The target is alpha-amylase.

Target sequence: MVSLFQTGDNGSNQVAFGRGNRGFIIINNDDWALSSTLQTGLPAGTYCDVISGDKVNGNCTGLKVNVGSDGKAHFCISNSAEDPFIAIHADSKL

Starting nanobody, numbered sequentially along the chain: DVQLQASGGGSVQAGGSLRLSCVASQNIGGVFAEGWYRQVPGSQRERVALIMDDVIIYAGSVEGRFTISRDNAKNSIYLQMNNLKPEDSAVYYCRAVRSTNYWGQGTQVTVSS

All structures and binding outcomes here come from computation, and none has been measured.

How does the D53E design compare with the starting nanobody in affinity?

Prediction: The two match closely. Asp53, in the binder's CDR2, forms a salt bridge with the target's Arg19. Glutamate keeps that bridge and reaches the target's Phe17, while the binder's Asn101 loses some hydrogen bonds elsewhere. Either acid seems to serve, and the starting sequence remains the template on which mutations are made.

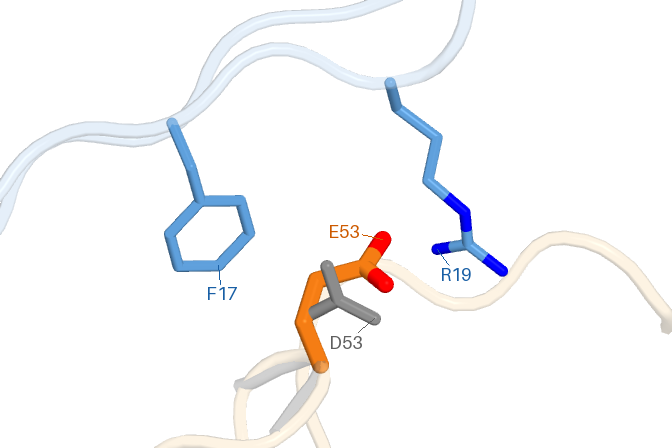
D53E beside the target's Phe17 and Arg19, with the old binder laid onto the new pose; old side chains are gray, new ones orange and target residues blue. These views use one predicted model apiece and draw its polar contacts as dashes; the discussion ignores those that don't recur across predictions.

What do L50K and R95Q together do to binding?

Prediction: Binding becomes weaker. In the template, CDR2's Leu50 rests against the target's Phe85, and CDR3's Arg95 hydrogen-bonds to the backbone of the target's Ile51. The mutant has no reliable pose. A charge on a hydrophobic contact could be responsible, as could the shorter reach of glutamine. Neither is kept.

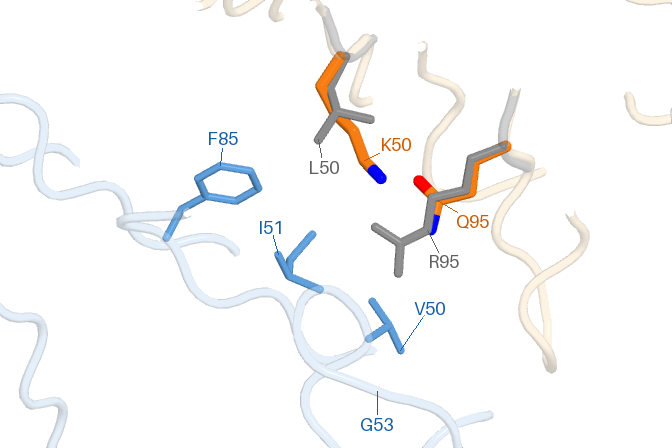
L50K and R95Q laid onto the earlier pose, with the target's Val50, Ile51, Gly53 and Phe85.

Do S99K and T100H impair binding?

Prediction: No, binding is left about as it was. In CDR3, Ser99 only grazes the target's Asp91, whereas lysine lies along both His89 and Asp91. Next door, histidine gives up Thr100's hydrogen bond to the target's Asp54. Gain and loss may cancel, and the template stays.

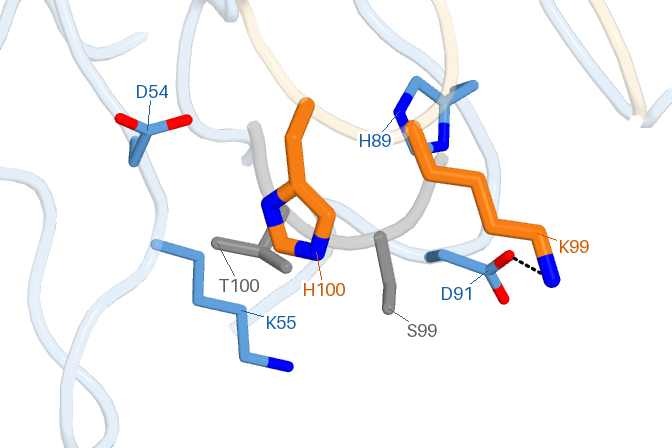
S99K and T100H with the target's Asp54, Lys55, His89 and Asp91.

Is there any binding benefit from V31F with F32L?

Prediction: Yes, there is a benefit. In CDR1, Val31 hardly meets the target's Arg19, but Phe31 hydrogen-bonds to it through the backbone. Leu32 retains Phe32's contacts with the target's Arg19, Gly23 and Ile25, while letting go of Ala87 and His89. The loop may sit better with a smaller hydrophobic residue at 32, though the credit cannot be divided. Both mutations enter the template.

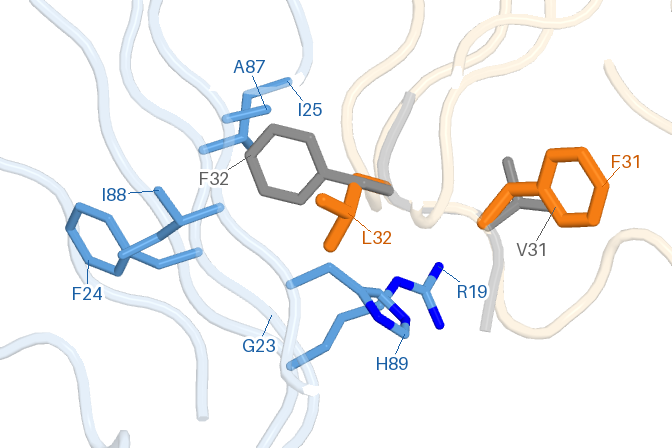
V31F and F32L, with the old binder laid onto the new pose, near the target's Arg19, Gly23, Ile25, Ala87 and His89.

How does A33P measure up against this template?

Prediction: It falls short. CDR1's Ala33 just brushes the target's Ile25, while proline nestles against Ile25, Ile51 and Phe85. However, the binder's Phe31 loses its backbone hydrogen bond, and Leu32 leaves the target's Arg19 and Gly23. Proline's rigid ring probably reshapes the loop at its neighbours' expense, so alanine stays.

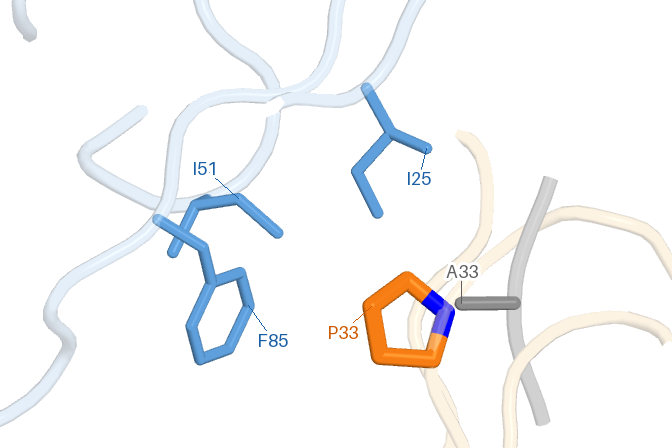
A33P with the target's Ile25, Ile51 and Phe85.

What consequence does R98D have for binding?

Prediction: Binding becomes stronger. CDR3's Arg98 leans on the target's His89, whereas aspartate only skims His89 and Val50. Elsewhere, the binder's Val55 and Ile57 gain contact with the target's Ile27 and Phe85 respectively, and Arg95 recovers its hydrogen bond to the target's Ile51 backbone. Other contacts are lost, but the benefit may come from letting the surrounding residues settle. R98D is carried forward.

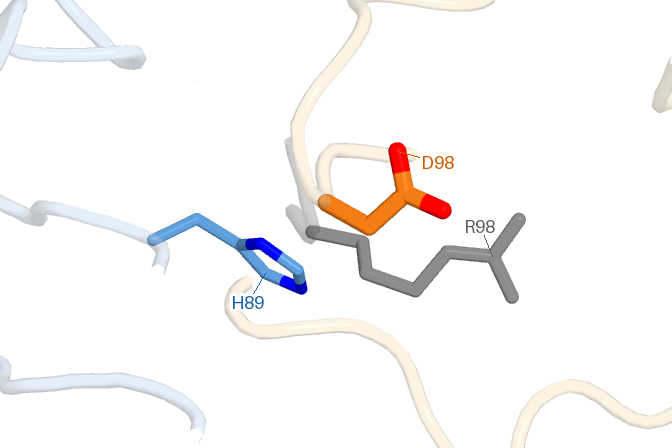
R98D with the target's His89.

Does combining L32E with D98A hurt binding?

Prediction: Yes, severely, and no dependable pose emerges. The template's Leu32 sits against the target's Arg19, Ile25 and His89. Glutamate might seem a partner for that arginine, but it would also bring a charge up against Ile25. Alanine meanwhile removes the newly adopted Asp98, so both mutations may contribute. Both are dropped.

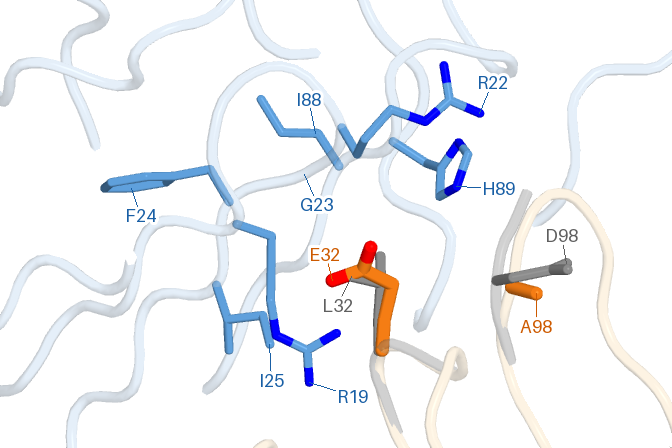
L32E and D98A laid onto the earlier pose, near the target's Arg19, Gly23, Ile25 and His89.

Is anything gained from L32W with V97A?

Prediction: No, the pair is a major liability, and the model cannot place the binder with confidence. Tryptophan may be too bulky for Leu32's spot by the target's Ile25. In CDR3, alanine trims away much of the valine that covers the target's Val50 and Ile51. The template is unchanged.

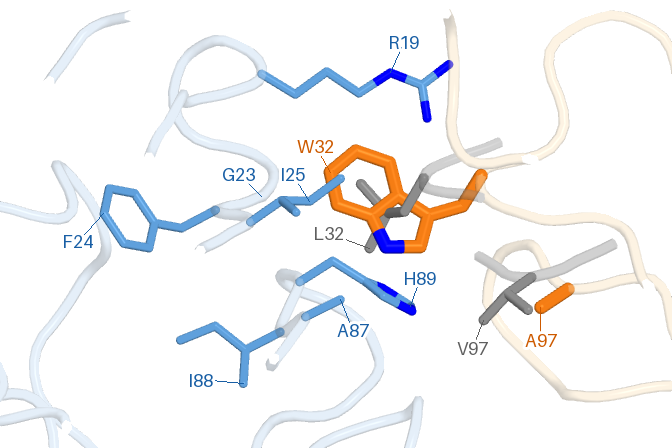
L32W and V97A, with target residues including Arg19, Ile25, Ala87 and His89.

Where does a design with L32I and T100W stand against the template?

Prediction: It falls far below, with no trustworthy pose. Isoleucine is as hydrophobic as Leu32 but branches closer to the backbone, which could spoil the fit against the target's Arg19, Ile25 and His89. CDR3's Thr100 has no stable target contact to lose here, though tryptophan adds considerable bulk. The cause is unresolved, and neither is adopted.

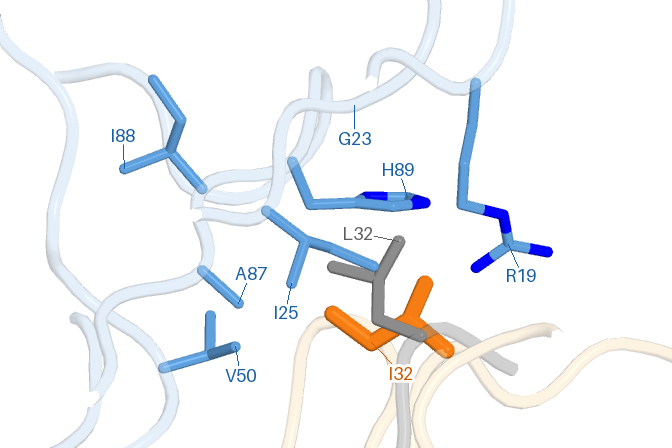
L32I with target residues including Arg19, Ile25, Val50 and His89.

What happens to binding with M52K and N101M?

Prediction: It becomes much weaker, and the pose shifts. CDR2's Met52 lies on the target's Ile25, Ile27 and Phe85, a hydrophobic strand surface that lysine abandons for Phe17. CDR3's Asn101 hydrogen-bonds to the target's Asp54 and the backbone of Val50 and Gly53, while methionine finds no lasting partner. Each replacement seems chemically mismatched to its site, and both are discarded.

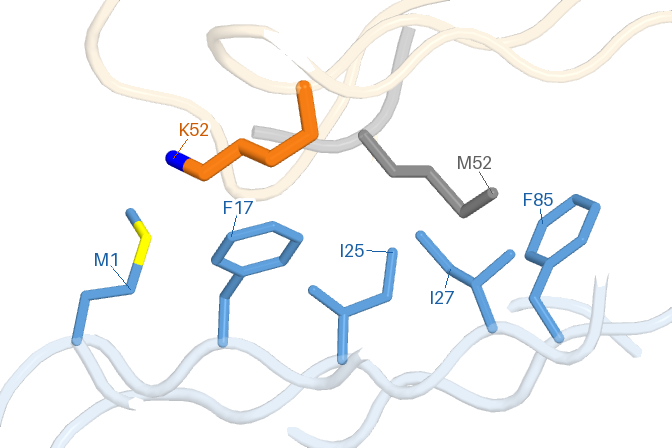
M52K with the target's Met1, Phe17, Ile25, Ile27 and Phe85.

Does M52I on its own impair binding?

Prediction: Yes, binding is heavily impaired. Isoleucine touches the same target residues as methionine: Ile25, Ile27 and Phe85. The binder's framework Arg47 loses a salt bridge with the target's Asp83, but hydrogen bonds form elsewhere, and the contacts do not explain so large a drop. Methionine's flexible, unbranched chain may simply fit better. It stays.

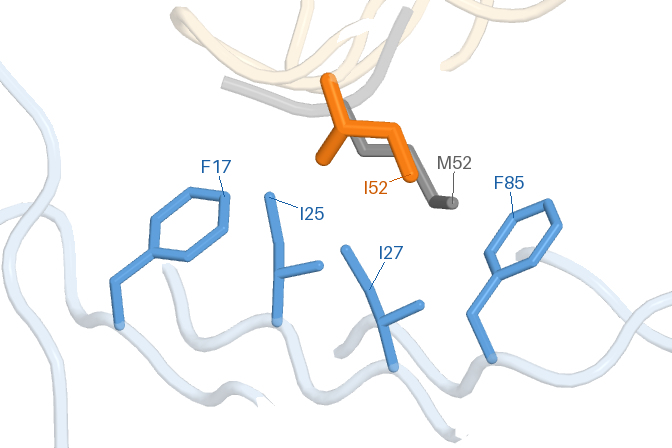
M52I with the target's Phe17, Ile25, Ile27 and Phe85.

Does binding benefit from L32I with N101A?

Prediction: No, it suffers greatly. Of Leu32's target partners, isoleucine keeps only Arg19, losing Ile25 and His89. Alanine cannot make Asn101's side-chain hydrogen bonds and scarcely reaches the target's Val50. The pose moves, and the binder's Arg47 and Met52 both come off the target's Phe85. Loosening CDR1 and CDR3 at once may unseat the interface, so the pair is set aside.

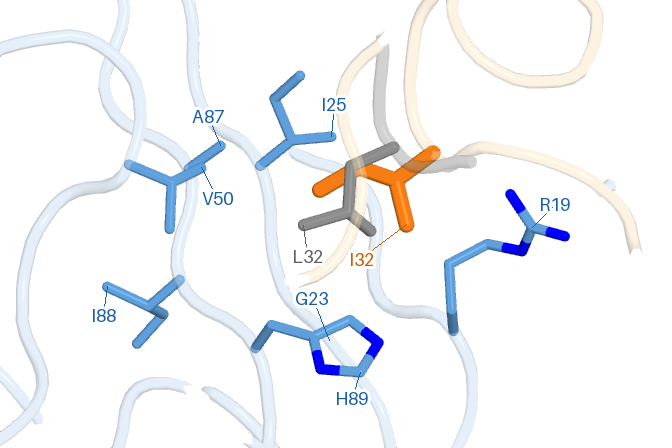
L32I shown with the target's Arg19, Gly23, Ile25, Val50 and His89, among others.

How does the L50D and D54L design compare with the template?

Prediction: It binds far less well. Aspartate at binder position 50 all but loses leucine's contact with the target's Phe85, and an acid is probably a poor match for that ring. The binder's own Asp54, in CDR2, only grazes the target's Phe17, and leucine there makes no consistent contact. Arg95 and Asn101 in the binder also lose hydrogen bonds. Neither mutation is kept.

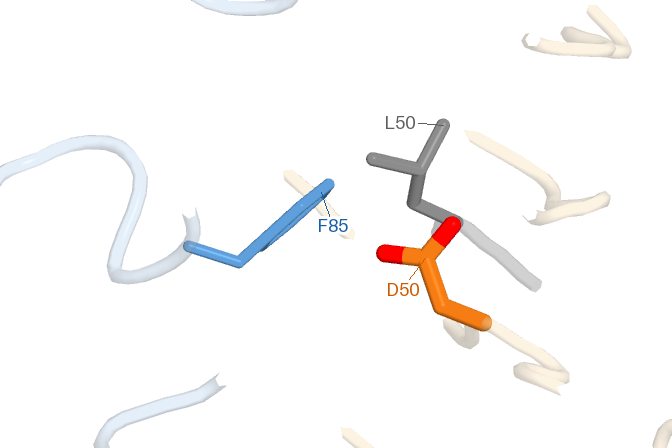
L50D with the target's Phe85.

What effect does D53V have on binding?

Prediction: Essentially none. In this template, the binder's Asp53 touches the target's Phe17 and has no salt bridge to lose. Valine extends the contact to the target's Arg19 and Ile25 without a clear gain. Taken with D53E, this suggests a tolerant position. Aspartate remains.

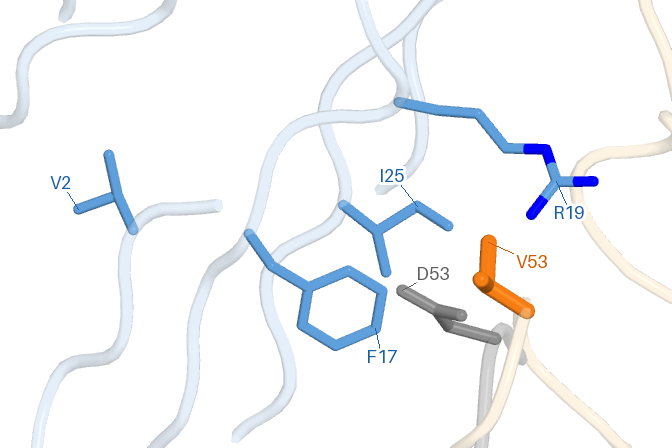
D53V with the target's Val2, Phe17, Arg19 and Ile25.

Does N101S weaken binding?

Prediction: No, it improves binding. Serine keeps the hydrogen bond to the target's Val50 backbone but gives up Asn101's bonds to Gly53 and Asp54. Packing elsewhere shows both gains and losses, so the contacts offer no clear explanation. A small polar side chain may satisfy this target loop with less strain. N101S joins the template.

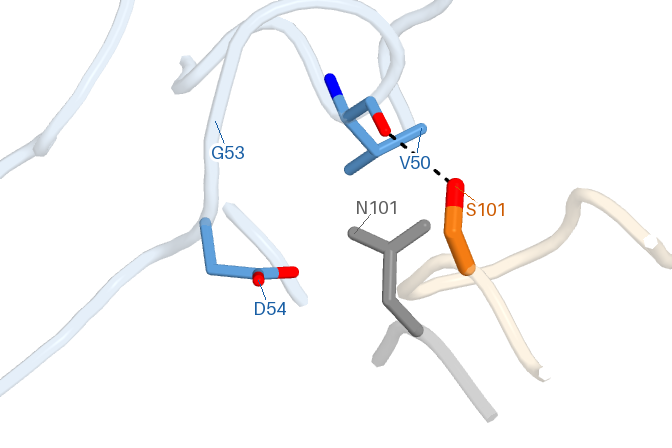
N101S with the target's Val50, Gly53 and Asp54.

Is there any advantage in L32W with D54Y?

Prediction: None; the pair is very costly and yields no convincing pose. Leu32 now sits by the target's Gly23 and Ile25, and the binder's Asp54 is at the fringe of the target's Phe17. Two large rings may crowd the interface. Tryptophan at 32 has again accompanied a steep loss, but again with a second mutation. The template stands.

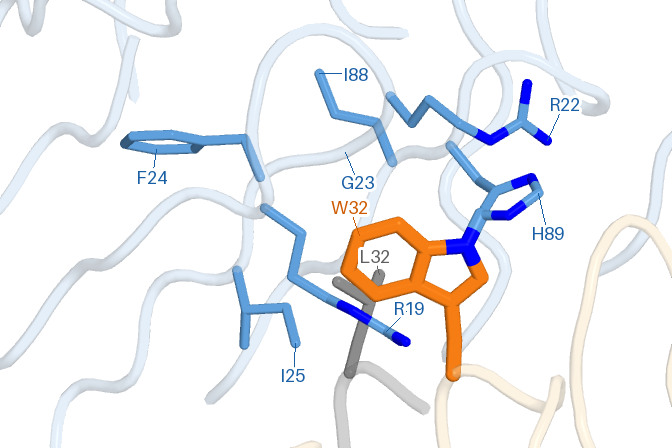
L32W with target residues including Arg19, Gly23, Ile25 and His89.

How does a design carrying V55Y and S99A compare with the template?

Prediction: It outperforms the template. CDR2's Val55 touches only the target's Phe17. Tyrosine spreads across Val15, Phe17 and Ile27 on the target's strands and hydrogen-bonds to Asn13 and Asn29 in its loops, a natural use of a ring tipped with a hydroxyl. Ala99 keeps serine's contact with the target's His89 and adds Asp91, and the binder's Asp53 regains its salt bridge to Arg19. Tyrosine looks the likelier contributor, but it is not tested alone. Both mutations are carried forward.

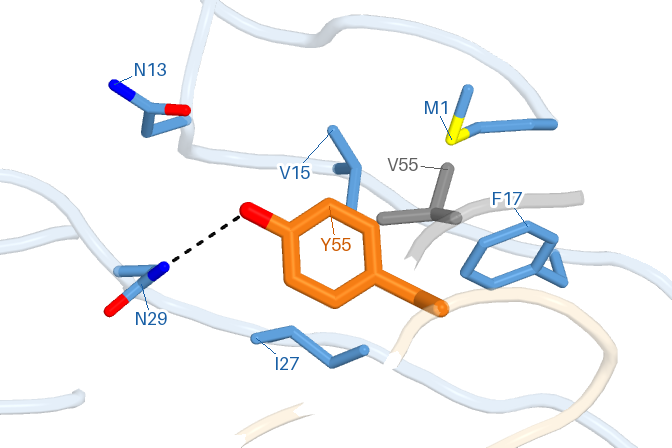
V55Y with the target's Asn13, Val15, Phe17, Ile27 and Asn29.

With Tyr55 in the template, what does M52I do to binding?

Prediction: Binding becomes much weaker. Isoleucine holds on to the target's Ile25, Ile27 and Phe85 but misses Ile51, which methionine now reaches. The binder's Val97 also loses the target's Ile51, and Tyr55 loses its hydrogen bond to Asn13. A large drop on two different templates suggests that shape matters at position 52 as well as hydrophobicity. Met52 stays.

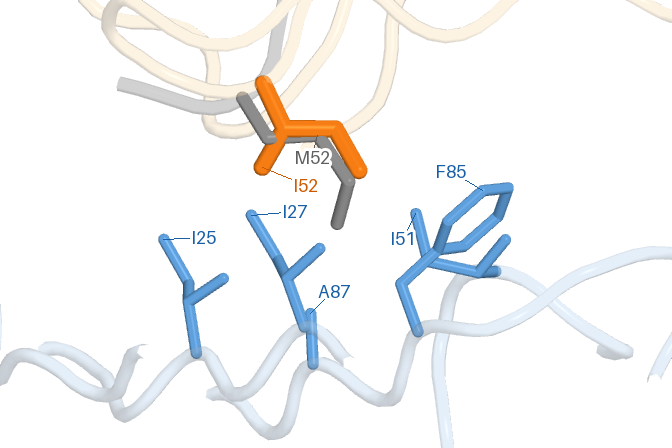
M52I with the target's Ile25, Ile27, Ile51, Phe85 and Ala87.

The best design overall carries V31F, F32L, V55Y, R98D, S99A and N101S. It is predicted to bind far better than the starting nanobody, with a confidently modelled interface.

Final sequence: DVQLQASGGGSVQAGGSLRLSCVASQNIGGFLAEGWYRQVPGSQRERVALIMDDYIIYAGSVEGRFTISRDNAKNSIYLQMNNLKPEDSAVYYCRAVDATSYWGQGTQVTVSS

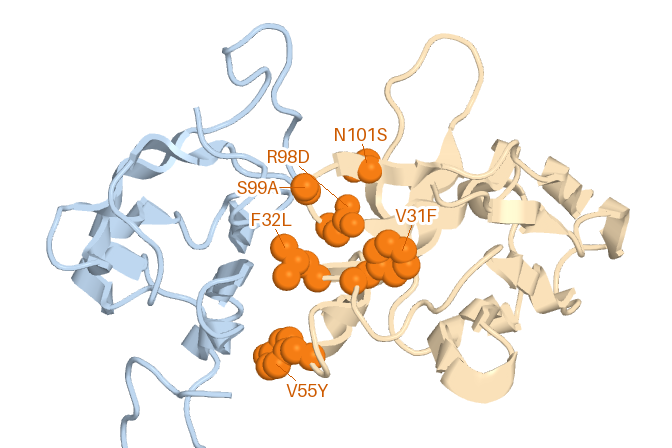
The final complex, with the target in pale blue, the binder in pale orange and the side chains that differ from the start as orange spheres.

For this target, the predictions favor a close hydrophobic fit over the strand surface formed by Val15, Phe17, Ile25, Ile27 and Phe85. The binder's CDR2 supplies most of it, with a flexible methionine at 52, leucine at 50, isoleucine at 57 and a tyrosine at 55 that also reaches the target's asparagines. CDR1 does best with Phe31 and Leu32 together, next to the target's Arg19, Ile25 and His89.

Around that core, the favored design uses CDR3's Arg95 to hydrogen-bond to the backbone of the target's Val50 and Ile51, and Val97 to cover their side chains. Framework Arg47 pairs with the target's Asp83. In the binder, aspartate is preferred to arginine at 98 and serine to asparagine at 101, while position 53 accepts either acid or valine.

The clearest things to avoid are isoleucine at binder position 52 and proline at 33, each of which lowers predicted binding on its own. Charges at 32, 50 or 52, and tryptophan or isoleucine at 32, also look unfavorable, although each is seen only alongside another mutation.